Interviewer: The target is shikimate kinase from Salinicoccus: MILVGFMGSGKSTVAKALGERLGLDVMELDAEIYALSGKTIPEIFAEEGEEGFRNYEYRVLSSACENDGIISTGGGIITHDDSYEMIRKTDRKVIFLNATFDSLYERISDDNSRPLASQPREHVKALYDSRIERYRNAADHEVDTACGLEDTVEAILNLTR

The starting design is a minibinder: MEEYSREDREALIDFASLAKNNKIDAERFKKAFKEIFKKFKSPEEALEELKKIFDKYLEEKKS

The two are predicted to dock like this:
Amino acid sequence: MILVGFMGSGKSTVAKALGERLGLDVMELDAEIYALSGKTIPEIFAEEGEEGFRNYEYRVLSSACENDGIISTGGGIITHDDSYEMIRKTDRKVIFLNATFDSLYERISDDNSRPLASQPREHVKALYDSRIERYRNAADHEVDTACGLEDTVEAILNLTR
Amino acid sequence: MEEYSREDREALIDFASLAKNNKIDAERFKKAFKEIFKKFKSPEEALEELKKIFDKYLEEKKS
């Protein structure tokens, strides 16, 4: 199973709950990058830029798809053409965790400890708009997360039956 | 040891995505990360400085 969705969609929280309910390992792809590369994400950005980060992300996605479990992806994974095609062509279930942009932005903005919360709404909206079609085209199912964590998890479990 | 929390990692990745979406120069982007993470050890300080650099670049594009 692969979870995709924009920032604030709750991919990591949903993945953890699914893993507990299904007895499956959860693979957080951004955490796997450090294990694979020996580099922190800031080091990758400094040395190889955003494109280099996406290449590492593609490599860990490829490795993760060889194992059983729940894959939690970063919000930008579908912007990299090779990762996007792999997600589109996989036999694994791909779940798009969606909410309205207003709901996503409220979740992001409520986190006072994060610099992103101070970014202009129009810049975050432009990023969201640039990604929405690829999430939909890559996913086998779209699940609305507005109903809360437990209802979201139950909806996904019903899809896996 | 991972110095950055999952939330801080996501924030960094999102900043990088915003920079690319606004077509900020790739060499300028890499230089900014190199200088900031050379100078600042705290994730909070580094992210705050990245925000200032990103905001300044966006103001330069408005003309």

Designer: Every structure and binding outcome here is a computational prediction, not a measurement.

Interviewer: The first trial changes M to F at position 1, in the binder's opening loop, plus F to L at position 15 and N to F at position 22, in helix 1. What should that do to binding?

Designer: Probably strengthen it greatly, so this becomes the template, the design to beat. Positions 1 and 22 previously had no steady contact. Now F1 makes a backbone hydrogen bond to target E43, and F22 rests against target H123, plausibly a good partner for an aromatic ring. Position 15 moves from target Q119 to P115. No single substitution can claim the credit.

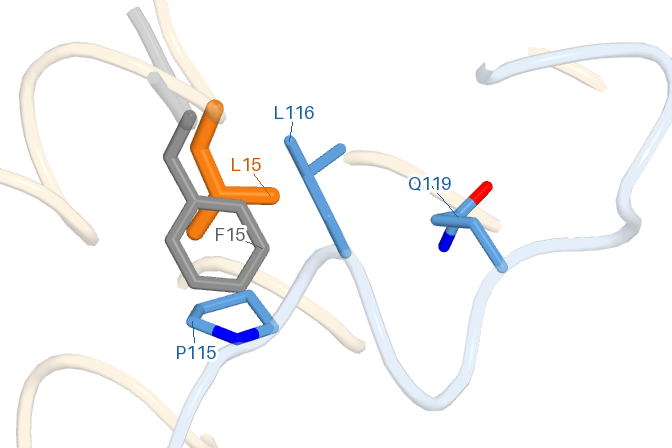
F to L at position 15 beside target P115, L116 and Q119, with the old side chain gray, the new orange and the target blue. Only one of the repeated predictions is pictured each time, with dashes for its possible hydrogen bonds; only those that persist from model to model count as bonds in the text.

Interviewer: Is S to D at position 17, in helix 1, a downgrade from that template?

Designer: Yes, a large predicted downgrade. S17 hydrogen-bonds to target R54 and R131. D17 forms salt bridges with both, but brings its negative charge close to target E50. That repulsion, or the cost of burying a charge, may outweigh the bridges.

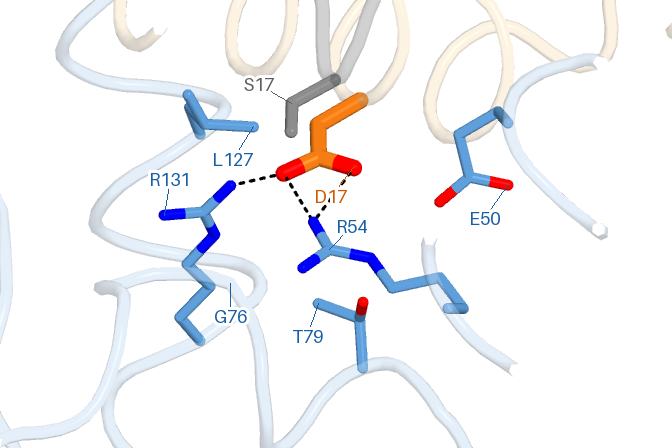
S to D at position 17, with target E50, R54 and R131.

Interviewer: Take I to M at position 13, F to N at position 33 and K to I at position 62, one in each helix. Do they improve or spoil binding?

Designer: They are predicted to spoil it badly, leaving no reliable bound arrangement. In the template, I13 contacts target F45 and F53, F33 covers target P42, F45 and A46, and K62 only grazes target H123. Replacing F33 with a small polar residue is a likely culprit, but it isn't isolated.

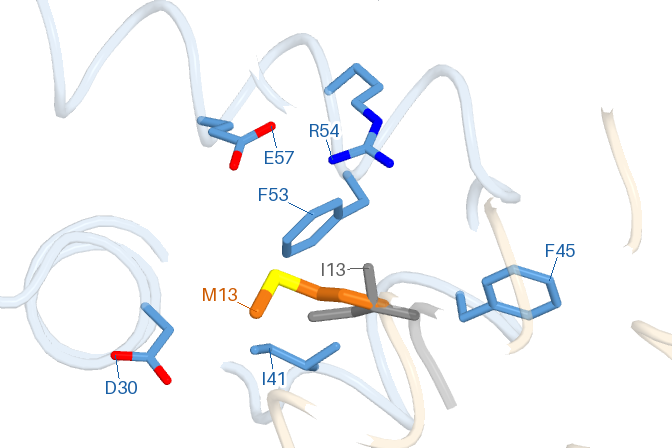
I to M at position 13, near target I41, F45 and F53.

Interviewer: After R to K at position 6, in helix 1, does the binder attach better?

Designer: No, about as before in the model, so R6 stays. It hydrogen-bonds to target S12, whereas the shorter lysine merely brushes target S12, E28 and D30. That bond appears dispensable.

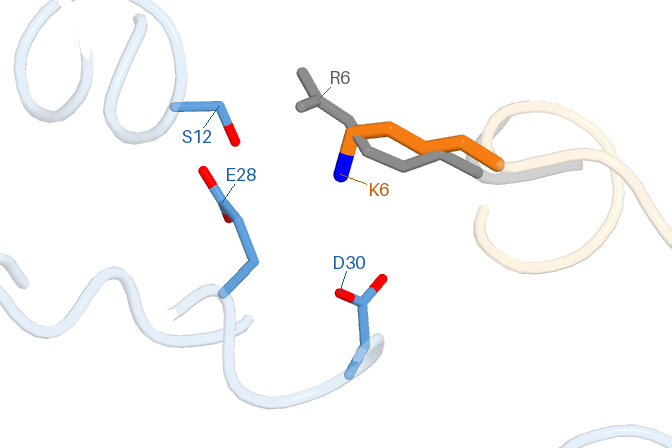
R to K at position 6, with target S12, E28 and D30.

Interviewer: Would E to K at position 10, also in helix 1, make the binder better?

Designer: Probably not; it looks far worse, and the model cannot place it with confidence. E10 forms a salt bridge with target R114. Reversing the charge presumably turns attraction into repulsion.

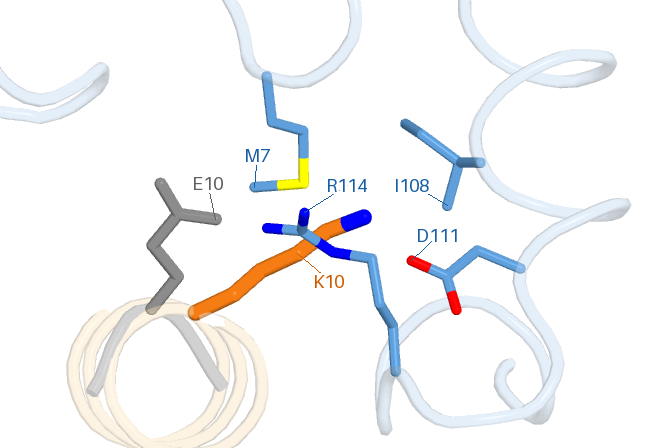
E to K at position 10, overlaid on the template's pose near target M7, D111 and R114.

Interviewer: Might binding be poorer with L to V at position 18, K to Y at position 30 and F to L at position 54, again one per helix?

Designer: Yes, much poorer binding is expected. L18 lay against target L116, which the shorter valine scarcely reaches. Y30 contacts target F45, G49 and E50, where K30 met E48 and G49. Position 54 still touches target Q119. The whole binder shifts and its Y4 leaves target P42, so the blame is hard to assign.

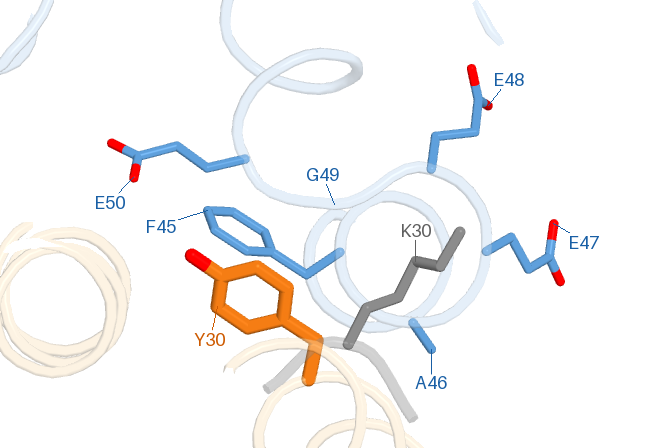
K to Y at position 30, with target F45, E48, G49 and E50.

Interviewer: What do you expect from F to L at position 37, in helix 2?

Designer: Probably weaker binding. F37 spans target P42, E43 and A46, while leucine loses A46. Despite some new contacts elsewhere, the broad ring seems to cover this helix surface better.

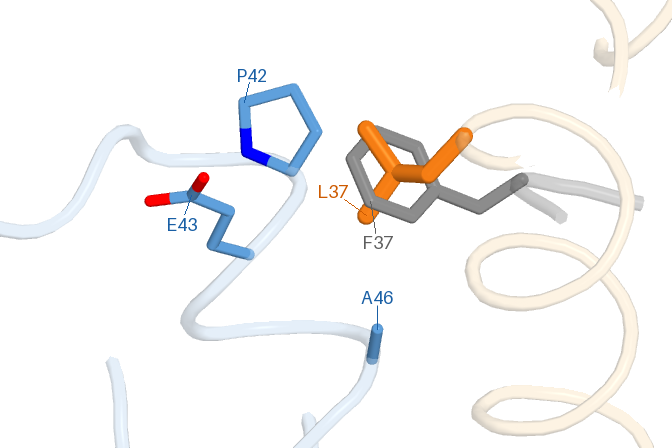
F to L at position 37, against target P42, E43 and A46.

Interviewer: Is F to S at position 1 a downgrade?

Designer: No, a predicted upgrade, and the new template. S1 has no steady target contact, so the backbone bond to target E43 goes, as do binder E3's contacts. Binder I13 regains target I41. The contacts don't clearly explain the gain, but the earlier improvement evidently survives without F1.

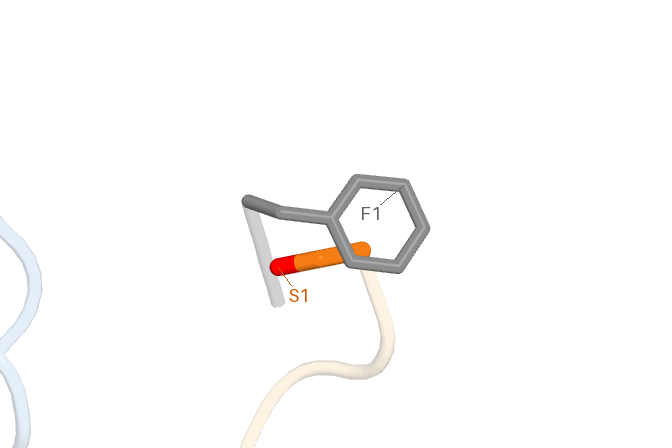
F to S at position 1, with no target residue close enough to draw.

Interviewer: Does L to Y at position 58, in helix 3, help or hurt?

Designer: It hurts badly in the prediction. Tyrosine settles against target H123, which leucine hardly reached. Elsewhere contacts are traded: binder F29 and K20 gain some, while binder A16, F33 and F37 lose target E50, P42 and E43, respectively. That rearrangement may cost more than the ring adds.

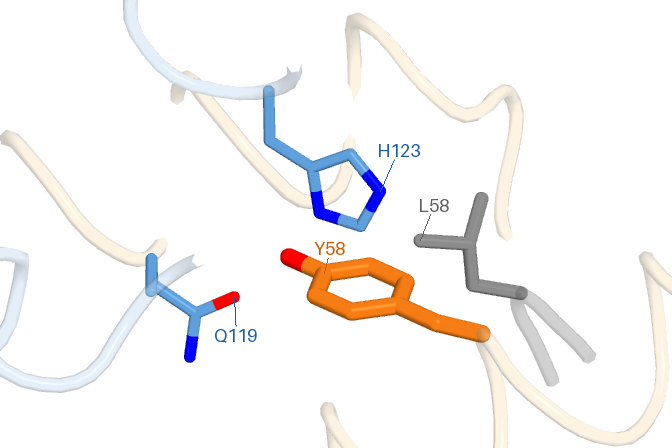
L to Y at position 58, beside target Q119 and H123.

Interviewer: Does the binder attach better after L to Q at position 12, in helix 1?

Designer: No, it should attach far less well, and no convincing complex emerges. L12 sits against target P42 and F45, nonpolar side chains that likely offer glutamine's amide nothing to replace its bonds with water.

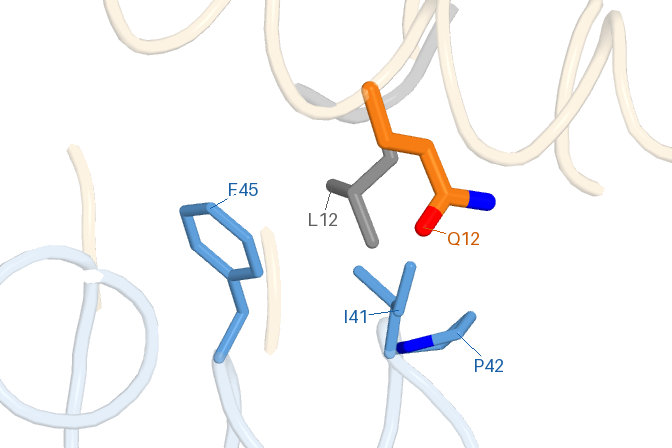
L to Q at position 12, with target I41, P42 and F45.

Interviewer: Would Y to G at position 4, in the opening loop, be an improvement?

Designer: Probably not; it looks far worse, with the binder's placement uncertain. Y4 lies against target P42, and aromatic rings pair well with proline. Glycine removes that surface and may also loosen the loop.

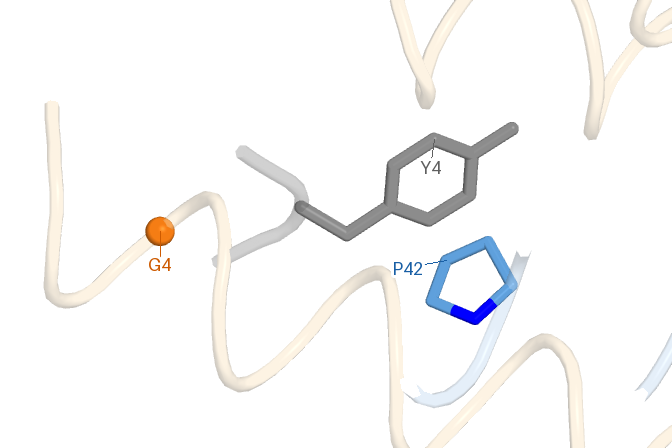
Y to G at position 4, overlaid on the template's pose beside target P42.

Interviewer: Might D to V at position 14, in helix 1, bind more poorly?

Designer: No; it should bind better, and it becomes the template. Both residues contact target M7 and L116. These neighbors are hydrophobic, so valine probably spares the cost of pressing a charge against them.

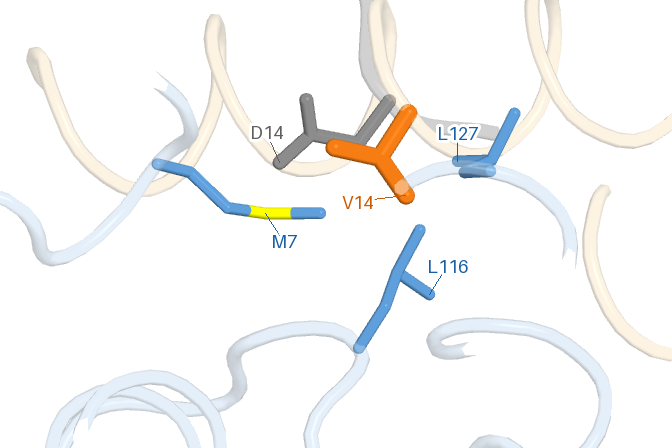
D to V at position 14, with target M7, L116 and L127.

Interviewer: On this template, what should S to D at position 17 do?

Designer: Probably weaken binding greatly, as before. Salt bridges to target R54 and R131 again replace serine's hydrogen bonds, and again the aspartate sits near target E50. This mixed-charge site seems to prefer a small neutral partner.

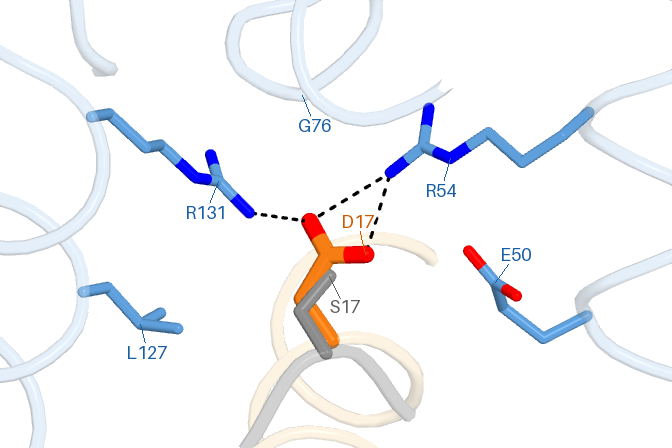
S to D at position 17, among target E50, R54, L127 and R131.

Interviewer: Is it a downgrade to combine D to E at position 8 and I to V at position 13, in helix 1, with L to Y at position 58?

Designer: No, a lateral move by prediction, so the template stands. E8 loses D8's salt bridge with target R114 and only skims P115. V13 keeps target F45 and F53 but loses I41. Y58 again meets target H123, this time without the losses at binder positions 16, 33 and 37. Its effect apparently depends on context, though the substitutions could be offsetting one another.

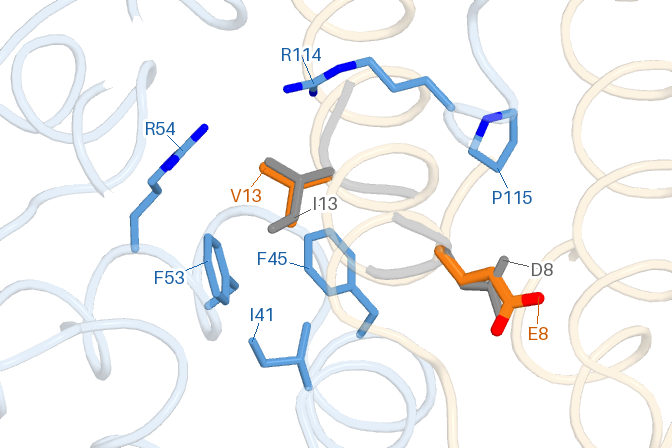
I to V at position 13 and D to E at position 8, with target I41, F45, F53, R114 and P115.

Interviewer: Do L to R at position 15, L to F at position 18 and F to Y at position 33 improve or spoil binding?

Designer: They spoil it severely in the model, which finds no trustworthy fit. In the template, L15 contacts target L116, L18 meets target Q119, H123 and L127, and F33 covers target P42, F45 and A46. Added charge, bulk or a hydroxyl could each disturb these largely nonpolar contacts.

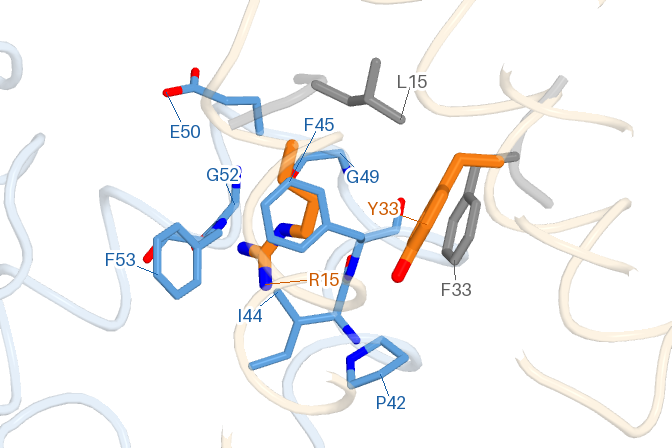
L to R at position 15 and F to Y at position 33, overlaid on the template's pose, with target P42, F45 and F53.

Interviewer: After A to F at position 46, in the binder's helix 3, is attachment better?

Designer: No, it is predicted to be worse. Neither residue steadily touches the target, yet binder N21 loses target L127. The contacts explain little; perhaps the ring disturbs the binder's own packing.

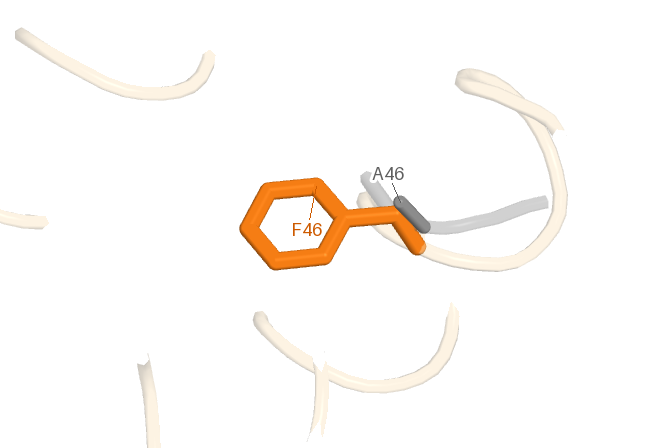
A to F at binder position 46, with no target residue close enough to draw.

Interviewer: Would A to V at position 16, in helix 1, make the binder better?

Designer: Probably not; it looks far worse. Both residues contact target F45 and E50, but binder F37 loses target A46. Branched valine may crowd a tight spot, and it generally suits helices less than alanine does.

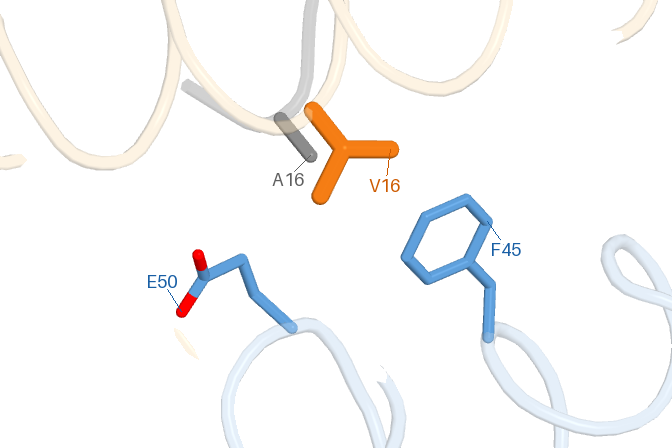
A to V at position 16, against target F45 and E50.

Interviewer: Might binding suffer with L to V at position 12, L to M at position 18 and N to I at position 21, all in helix 1?

Designer: Yes, much poorer binding is expected. V12 keeps target F45 but loses P42. M18 trades target Q119 for V124, and I21 only grazes target L127, where N21 rested. Thinner packing may be responsible, but the three effects can't be separated.

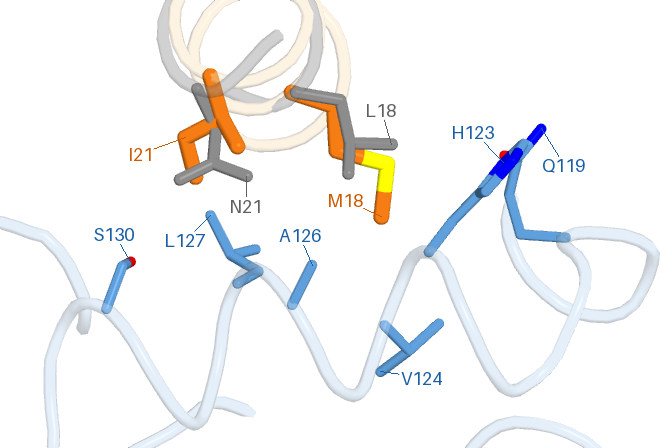
L to M at position 18 and N to I at position 21, with target Q119, H123, V124 and L127.

Interviewer: What do you expect from E to G at position 2, in the opening loop?

Designer: Probably no change in binding, so E2 stays. Neither residue makes a steady target contact, which presumably leaves little to gain or lose.

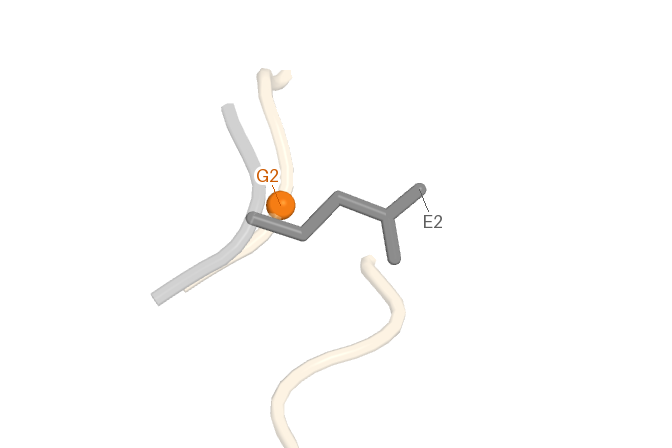
E to G at position 2, with no target residue close enough to draw.

Interviewer: Which design is best overall?

Designer: The template carrying S1, V14, L15 and F22. It has a confidently modelled interface and is predicted to bind far better than the start.

Its sequence is: SEEYSREDREALIVLASLAKNFKIDAERFKKAFKEIFKKFKSPEEALEELKKIFDKYLEEKKS

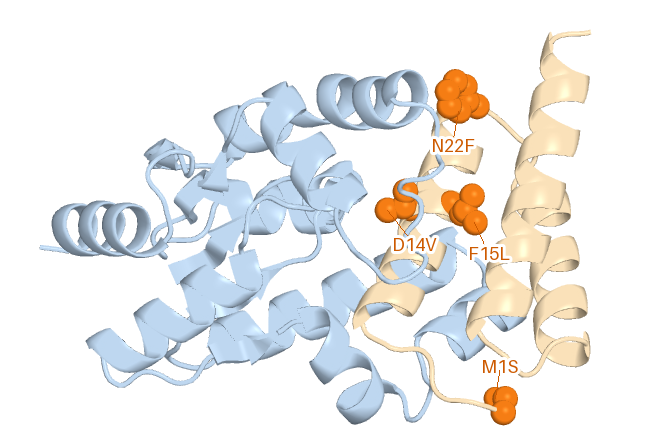
The final complex, with the target pale blue, the binder pale orange and side chains that differ from the start as orange spheres.

Interviewer: What does this target want from a binder?

Designer: The predictions favor hydrophobic cover for the target patch of I41, P42, F45, A46 and F53. The binder supplies it with aromatics at positions 4, 33 and 37, aliphatic L12 and I13, and small A16. Across the interface, binder V14 and L15 meet target L116, while binder L18 and F22 meet target H123. Of these four, only V14 shows its benefit in a single substitution.

Among polar contacts, the predictions favor neutral S17 facing target R54 and R131, and an acid over lysine at position 10, near target R114. Binder R9 and K20 form salt bridges with target D30 and E50, though neither is varied. Positions 2 and 6 tolerate the substitutions tried.

They argue against polar residues on the hydrophobic patches, aspartate at position 17, smaller side chains at positions 4 and 37, and extra bulk at binder positions 16 and 46. An added salt bridge or ring contact is no guarantee of better predicted binding.